# An antibody Fv against a periplasmic heavy metal sensor

We began with an antibody Fv that lay across two helical stretches of its target, a periplasmic heavy metal sensor from Chitinophagaceae. All the structures and outcomes that follow were computed, not measured, and real binding may differ.

The starting design: VH: QVQLQESGPGLVKPSQTLSLTCSFSGFSRSSSSYRLGWIRQPSGKGLEWLAYITDTGREYYNPSLKSRLTISKDTSKNQVSLKITSVTAADTAVYFCARSGIFGTIYWGQGTLVTVSS VL: DIQMTQSTSSLSASVGDRVTITCRASQRTNSLVAWYQQKPGKAVKLLIYYSDLLESGVPSRFSGSGSGTDYTLTISSLQQEDFATYFCQQDSSSTFTFGQGTKLEIK

The target: MKKIFYILLFTFSLSSVSFAQEDDDPGGKLRDKMIEFIQDRLGLSKAEAQKFQPVFLDYLKDMRNTKQQFKGDKLILQQKIVDLRIRYRDQFKPIIGEKRSNAVFQHERDFVEKAIQERNDRLQNRQQEGRANKKTGLLQ

The two are predicted to dock like this:
């Protein structure tokens, strides 16, 4: 229940690799990893992947621009994101077929969730390391 | 604890097939996306990536070696295997099993030396 | 494939020195660059990932920086245990590539 709630809340509100990343341009830095993840989960052939990749890159660019343009109005931003995803789903269909096109954005969300979890696990490990050092007096 | 243990033949004759196995444990597959694979290091030289296999079974190979390499995964045994055909002295190296995640972090095995010699 | 070049193959330094090791990519890597330490007879150790994030258990004297094609590893005050070979690696494509390594030796 809490796990499903976090996924829905995260993907609904402001989910995007370009925004969820800790650096200035997070979508650009994890972009290739996300595309490989999506292609792998969809089982794309080499030929399909070559045609899919540039269209998905355009989608990521448009998503970033949309978030920047409408950041001051959450409801309009949500509307624009849905419209954008529908348009790109229609562009994916001739490349990868309807069934796989319907799954693209779920795999995008899954990648973002996995990336956040890996980042949080690493942050938690360092916090526990620092706490252990302070408790033993190593920092003093 | 993440553990990776390589097993290999130690010595292989030229023209034969080199077979390597890696046993792995101690990491959750549900907590991250990962690749399992092989990296080698000839004595006194740099690191060379050979192959990876993903958690869904997709195989990736170093293009310069692809025709000689086969990677496979046995999830029931927690093992990843690599075969290198038609070996020569140039294949003498320490072979590492490796696991990488989304941020390019690699967990390394201790390595196993394979010598190709008559 | 993206090539990673470490222009310095060997570097001499003394304990307490500030040391900088550089790595250049043949094209942009999206900052998915990692740094590794290797000592003879030891397992390879991850130091820095994502160009500037410190791995758990790595001393704070190690730091990474860079973007685009140019990346650096810095050791702020060299310790005896830091004499080793250091490799950069990129992970922004379907393949990994490693730099040739920079051996850090006692002066």
């Amino acid at each position: 229940m809490k796990k499903i709630f976090y996924i829905l809340l995260f993907t609904f509100s402001l989910s995007s690799v370009s925004f969820a990343q800790e650096d200035d341009d997070p979508g650009g830095k994890l972009r290739d990893k996300m595309i490989e993840f999506i292609q792998d989960r969809l089982g794309l052939s080499k030929a399909e992947a070559q045609k899919f990749q540039p269209v998905f890159l355009d989608y990521l660019k448009d998503m970033r621009n949309t978030k920047q343009q409408f950041k001051g109005d959450k409801l309009i931003l949500q509307q624009k994101i849905v419209d954008l995803r529908i348009r790109y789903r229609d562009q994916f269909k001739p490349i990868i077929g309807e069934k796989r096109s319907n799954a693209v954005f779920q795999h995008e969300r899954d990648f973002v969730e996995k990336a956040i979890q890996e980042r949080n696990d690493r942050l938690q490990n360092r916090q526990q390391e620092g706490r252990a050092n302070k408790k033993t007096g190593l920092l003093q | 604890q993440v553990q990776l243990q390589e097993s290999g033949p130690g010595l292989v004759k030229p023209s034969q097939t080199l077979s390597l196995t890696c046993s792995f444990s101690g990491f959750s597959r549900s907590s991250s996306s990962y690749r399992l694979g092989w990296i080698r290091q000839p004595s006194g030289k740099g690191l060379e990536w050979l192959a990876y296999i993903t958690d869904t079974g997709r195989e990736y190979y170093n293009p310069s070696l692809k025709s000689r390499l086969t990677i496979s995964k046995d999830t029931s045994k927690n093992q990843v295997s690599l075969k290198i055909t038609s070996v020569t002295a140039a294949d003498t190296a320490v072979y590492f099993c490796a696991r990488s995640g989304i941020f390019g972090t690699i967990y390394w095995g201790q390595g196993t030396l394979v010598t190709v010699s008559s | 494939d993206i090539q990673m070049t470490q222009s310095t193959s060997s570097l001499s330094a003394s304990v307490g020195d500030r040391v900088t090791i550089t790595c250049r990519a043949s094209q942009r890597t999206n900052s998915l660059v990692a740094w590794y330490q290797q000592k003879p007879g030891k397992a390879v150790k991850l130091l820095i990932y994502y160009s500037d994030l410190l791995e758990s258990g790595v001393p704070s004297r190690f730091s990474g920086s860079g973007s685009g094609t140019d990346y650096t590893l810095t050791i702020s005050s060299l310790q005896q245990e830091d004499f080793a070979t250091y490799f950069c690696q990129q992970d922004s494509s379907s393949t990994f590539t490693f730099g040739q390594g920079t051996k850090l030796e006692i002066k």

Numbering runs sequentially along each chain. I'll call antibody residues heavy or light, and any others belong to the target.

On the first stretch, CDR-H2 gathered around D40 and R41, the light chain covered K29, and light D91 paired with K33. On the second, heavy I102 and F103 of CDR-H3 nestled along the surface from F111 to R119, while light E55 formed a salt bridge with R122.

## 1. Light Y50N

Let's start in CDR-L2, where light Y50 rested against target K29. By the prediction, an asparagine there appeared to boost binding, and this mutant became the current lead.

The asparagine only grazed K29, and contacts elsewhere with D32, R119 and R122 disappeared. Those losses offered no explanation for the gain.

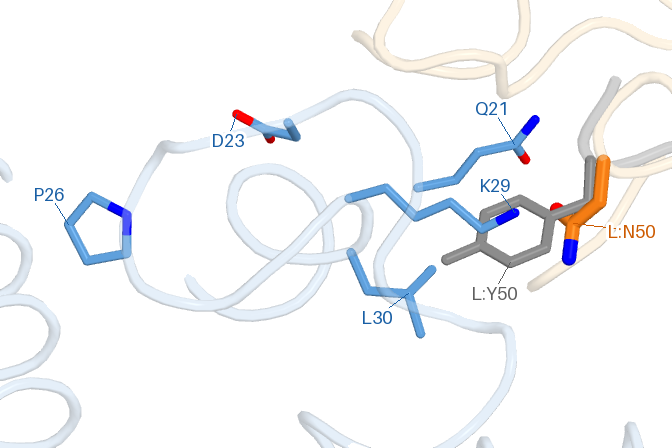
Light Y50N near target K29 and L30, with the old side chain gray, the new one orange and the target's residues blue. Only one of the repeated predictions is pictured each time, with dashes for its possible hydrogen bonds; the description keeps to bonds found in a majority of the models.

## 2. Heavy D55M

In CDR-H2, heavy D55 formed a salt bridge with R41 but also sat near the like charge of D40. In simulations, the methionine mutant was predicted to bind far less favorably than the current lead, and it was dropped.

No reliable pose emerged, so I can't give you a structural reason.

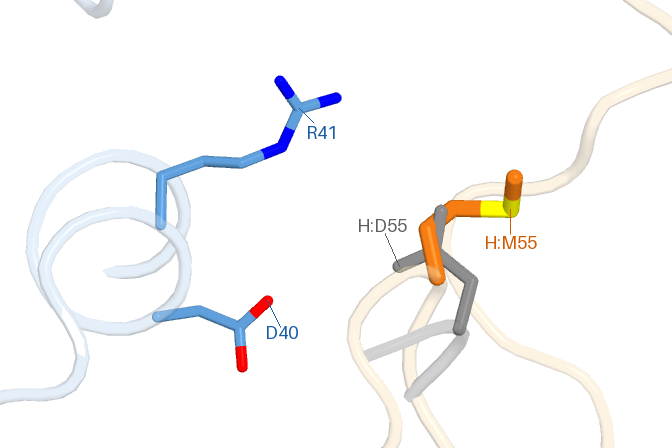
Heavy D55M beside target D40 and R41.

## 3. Heavy I102H

Heavy I102, in CDR-H3, lay against F111, K114 and A115, with backbone hydrogen bonds to K33 and E118. When histidine was introduced, predicted binding was greatly weakened, and the isoleucine stayed.

This complex could not be placed with confidence either. A polar ring was plausibly a poor match for that largely nonpolar patch.

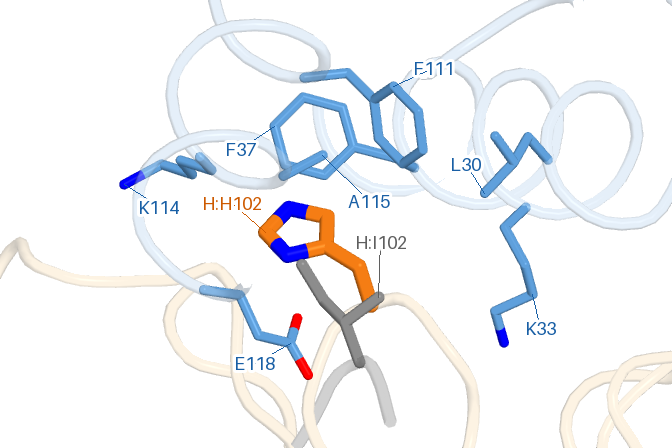
Heavy I102H among target F111, K114, A115 and E118.

## 4. Heavy D55S

Back at heavy D55, a small, polar serine replaced the aspartate that paired with R41. By the calculation, this appeared to compromise binding severely, and the lead was unchanged.

Again the pose was uncertain. Two very different side chains had fared alike, though that did not establish that the lost charge was the cause.

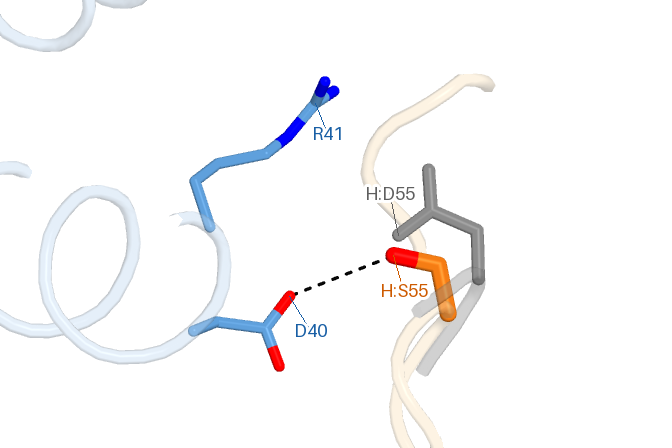
Heavy D55S beside target D40 and R41.

## 5. Light N30V

Now to CDR-L1, where light N30 leaned on K29. In the modelled complex, the valine mutant bound less favorably than the current lead and was set aside.

Valine touched both G28 and K29, and heavy F103 regained R119, so the contacts hardly accounted for the decline. Perhaps a polar residue better suited these charged surroundings.

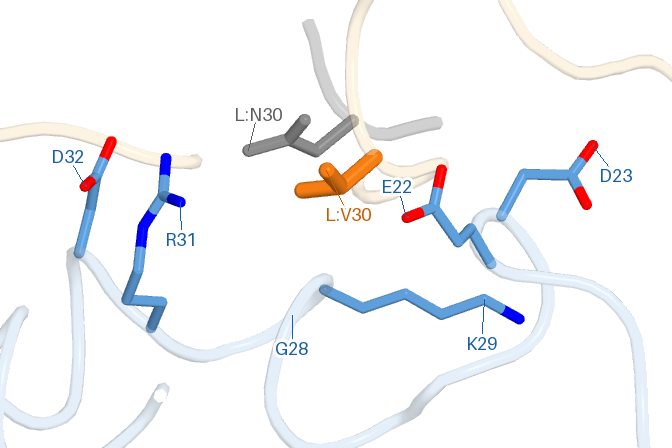
Light N30V near target G28, K29 and D32.

## 6. Heavy T54Y

Heavy T54, in CDR-H2, sat against D40 and hydrogen-bonded to it. With tyrosine in its place, computed binding was weakened, so the threonine remained.

The tyrosine still touched D40, but without the hydrogen bond, and the pose shifted. Despite new contacts elsewhere, heavy T56 lost its own bond to D40, and heavy R35 its salt bridge with E36. The ring was probably too bulky for this polar network.

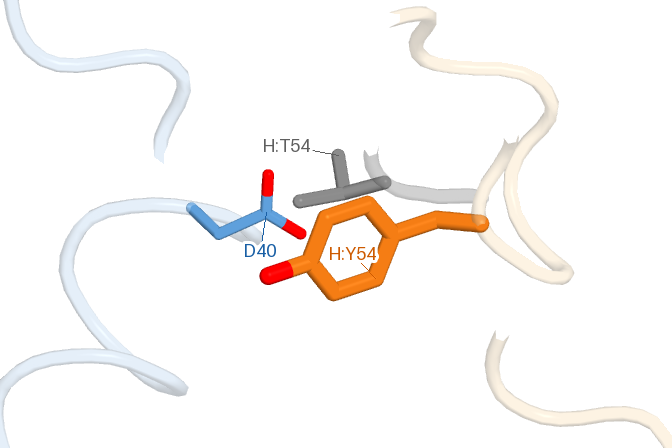
Heavy T54Y beside target D40.

## 7. Heavy D55M/light T29Q

This mutant combined methionine at heavy D55, the partner of R41, with glutamine at light T29, a CDR-L1 residue with no lasting target contact. According to the prediction, the pair appeared to compromise binding badly, and it was discarded.

Methionine merely brushed D40, and glutamine found no partner. The antibody shifted, gaining contacts with E36, R119 and R122 while heavy T56 left R41. I would suspect the methionine, given how it had fared alone.

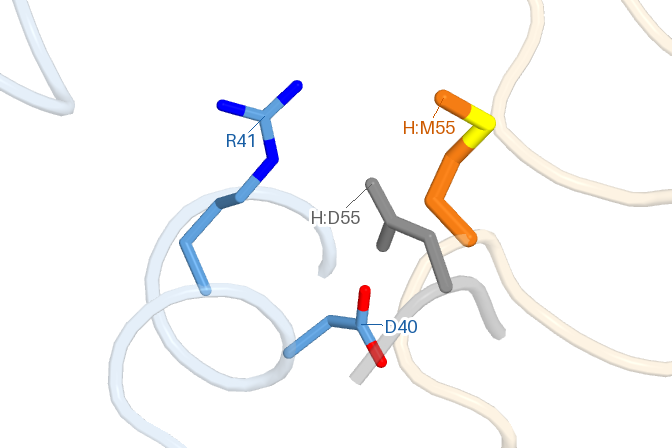
Heavy D55M with target D40 and R41.

## 8. Heavy T105W/light T29Q

Here the same glutamine came with a tryptophan at heavy T105, in CDR-H3. Neither threonine touched the target consistently in the current lead. In simulations, the double mutant was predicted to bind more favorably, and both substitutions were carried forward.

Neither new residue made a steady contact, but heavy I102 now pressed against E118, and light L53 against R119. The benefit may have been indirect, and we can't assign it to either substitution alone.

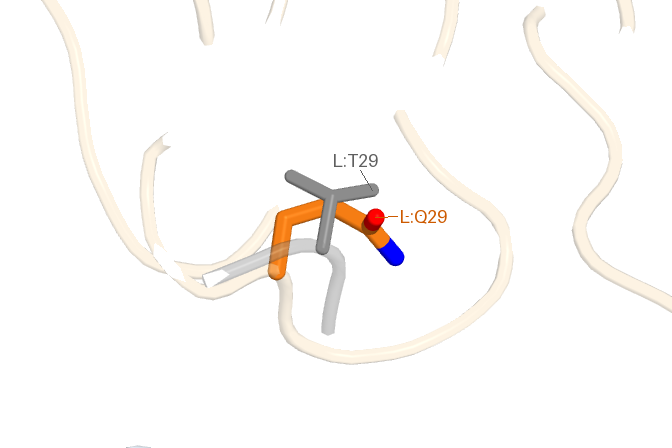
Light T29Q, with the old binder laid onto the new pose and no target residue close enough to draw.

## 9. Light S94L

Light S94, in CDR-L3, had no regular partner on the target. When leucine was introduced, predicted binding improved, and this mutant took over as the lead.

The leucine reached D32 and E36, one helical turn apart. Both are acidic, but their side chains also contain nonpolar carbons, and leucine probably covered surface that serine was too short to reach.

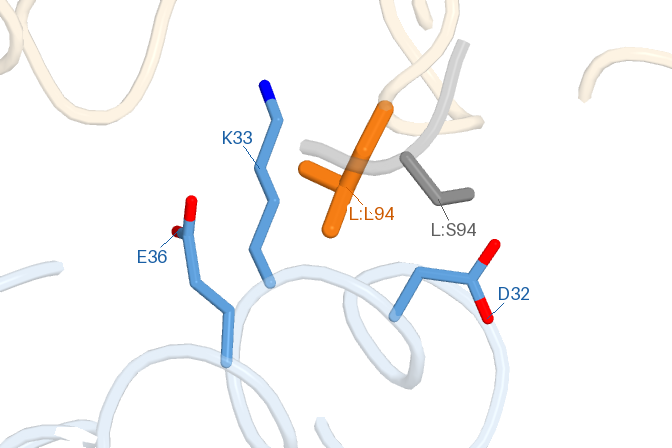
Light S94L near target D32, K33 and E36.

## 10. Heavy I106M/light E55Q

These substitutions converged on R122, which touched heavy I106 of CDR-H3 and formed a salt bridge with light E55 of CDR-L2. As computed, methionine and glutamine together appeared to compromise binding severely, and neither was kept.

Glutamine held the backbone hydrogen bond to R126 but traded the salt bridge for a hydrogen bond and packing. Methionine scarcely reached E118 and R122, and heavy I102 and F103 each lost a contact with E118. The missing charge was a plausible cause, though neither change was tested alone.

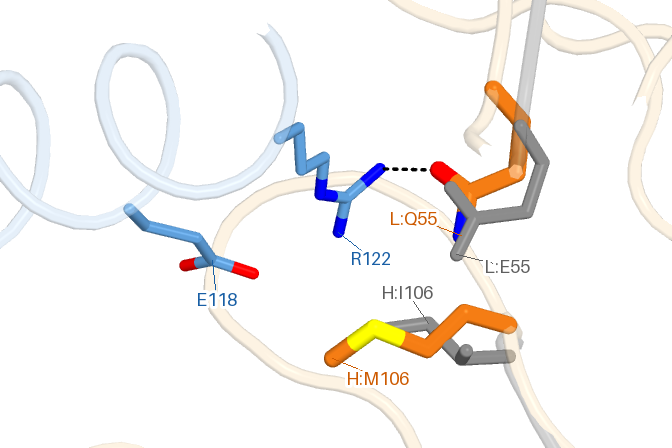
Heavy I106M/light E55Q near target E118 and R122.

## 11. Heavy S32G/I106L

Glycine replaced heavy S32, which met K114 from CDR-H1, and leucine replaced heavy I106 against R122. In the modelled complex, this mutant bound about as favorably as the current lead, which stayed in place.

Both contacts faded to a faint touch, suggesting that neither carried much weight. That hinted at light E55Q as the problem in the previous mutant, although leucine and methionine need not behave alike.

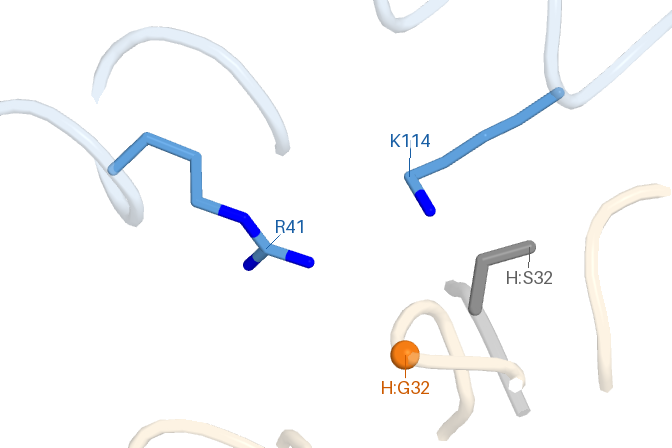
Heavy S32G near target R41 and K114.

## 12. Light D91S

Light D91, in CDR-L3, held K33 through a salt bridge and a backbone hydrogen bond. When serine went in, expected binding was greatly weakened, so the aspartate was retained.

Serine still hydrogen-bonded to K33, but the antibody moved, and several contacts rearranged, with heavy Y52 no longer lying against E36. The charge pair probably anchored the pose in a way a neutral hydroxyl could not.

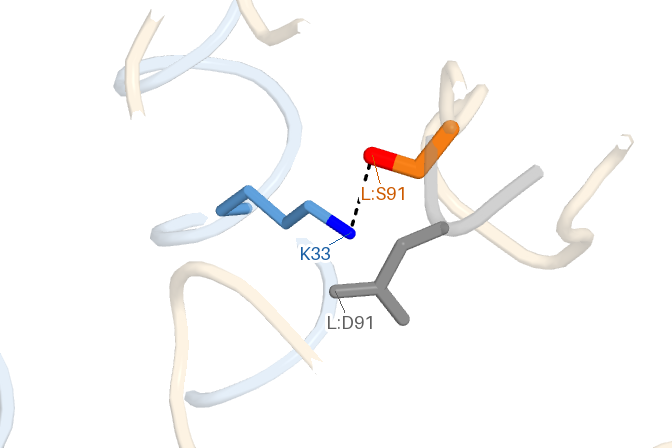
Light D91S beside target K33.

## 13. Heavy F103Q

Heavy F103, in CDR-H3, spanned both helical stretches by touching L30, A115 and E118. By the prediction, glutamine there appeared to compromise binding sharply, and the phenylalanine stayed.

The backbone hydrogen bonds to E118 and R122 survived, but only L30 remained as a packing partner. That suggested the site depended on the broad, nonpolar ring.

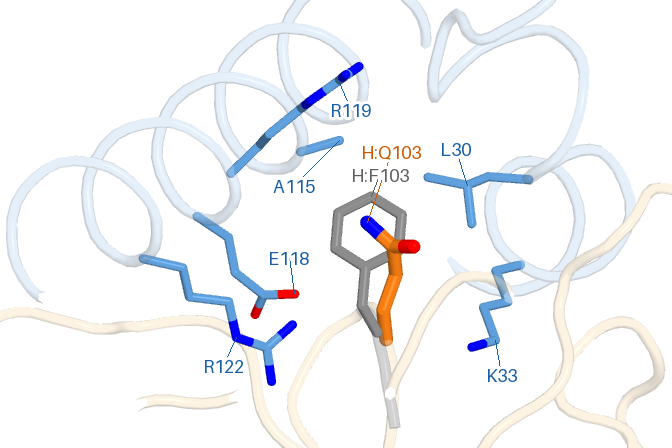
Heavy F103Q among target L30, A115, E118 and R122.

## 14. Heavy D55Y

Let's return to heavy D55, still paired with R41 and close to D40, and put a tyrosine there. From the simulations, this mutant was expected to bind about as favorably as the current lead, and did not displace it.

Tyrosine made no persistent target contact, and heavy F103 lost its packing with E118. So the salt bridge seemed dispensable, at least in this lead. The contacts did not explain why methionine and serine had fared so much worse in an earlier one.

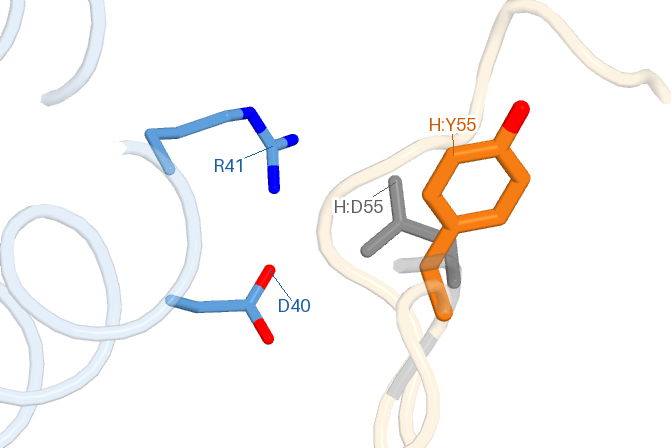
Heavy D55Y beside target D40 and R41.

## 15. Heavy T56S

Next door, heavy T56 hydrogen-bonded to D40 and lay against both D40 and R41. When it was trimmed to serine, predicted binding was essentially unchanged, and the lead kept its threonine.

The hydrogen bond persisted, while the packing went, along with the salt bridges from heavy D55 to R41 and heavy R58 to D40. The hydroxyl may have been the part that mattered.

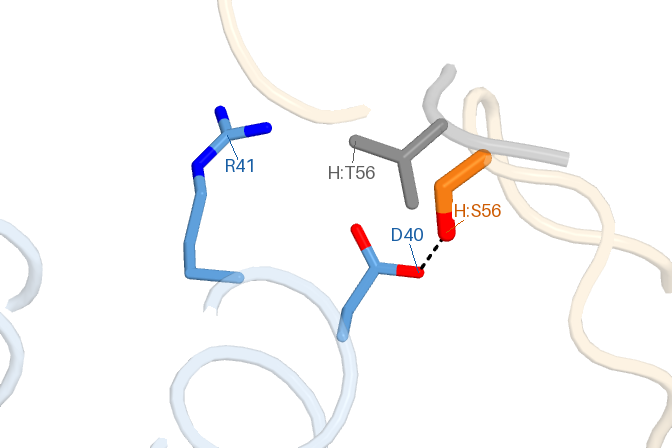
Heavy T56S beside target D40 and R41.

## 16. Light L32Y

Light L32, in CDR-L1, was tucked against K29 and L30. In the modelled complex, the tyrosine mutant bound far less favorably than the current lead and was dropped.

Tyrosine touched the same two residues, so the contacts left this unexplained. The larger, more polar side chain may have fitted poorly.

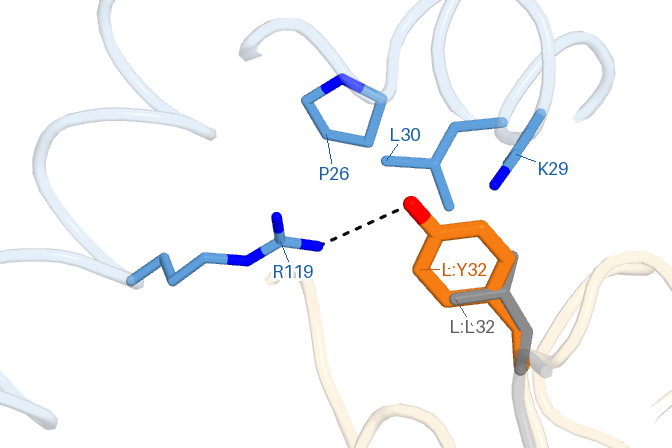
Light L32Y near target P26, K29, L30 and R119.

## What this target wants from a binder

The best design was mutant 9, carrying heavy T105W and light T29Q/Y50N/S94L. It was predicted to bind far better than the starting design, with a confidently modelled interface.

Its sequence: VH: QVQLQESGPGLVKPSQTLSLTCSFSGFSRSSSSYRLGWIRQPSGKGLEWLAYITDTGREYYNPSLKSRLTISKDTSKNQVSLKITSVTAADTAVYFCARSGIFGWIYWGQGTLVTVSS VL: DIQMTQSTSSLSASVGDRVTITCRASQRQNSLVAWYQQKPGKAVKLLIYNSDLLESGVPSRFSGSGSGTDYTLTISSLQQEDFATYFCQQDSSLTFTFGQGTKLEIK

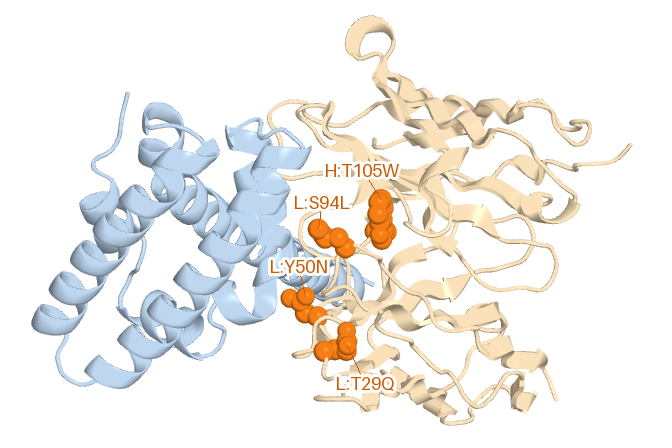
The whole final complex, with the target pale blue, the binder pale orange and the side chains that differ from the start as orange spheres.

So what did the predictions favor? At the center, they favored nonpolar side chains: isoleucine at heavy 102 against F111 and A115, phenylalanine at heavy 103 between L30 and A115, and leucine at light 32. Around these, they favored an acid at light 91 for K33, probably another at light 55 for R122, and small hydroxyl residues at heavy 54 and 56 for D40. Gains came from leucine at light 94, reaching D32 and E36, and, for less clear reasons, from asparagine at light 50 and the heavy T105W/light T29Q pair.

They argued against polar residues at heavy 102 and 103, neutralizing the partner of K33, tyrosine at heavy 54 or light 32, and valine at light 30. At heavy 55, they tolerated tyrosine but not methionine or serine, so the cautious choice there remained aspartate.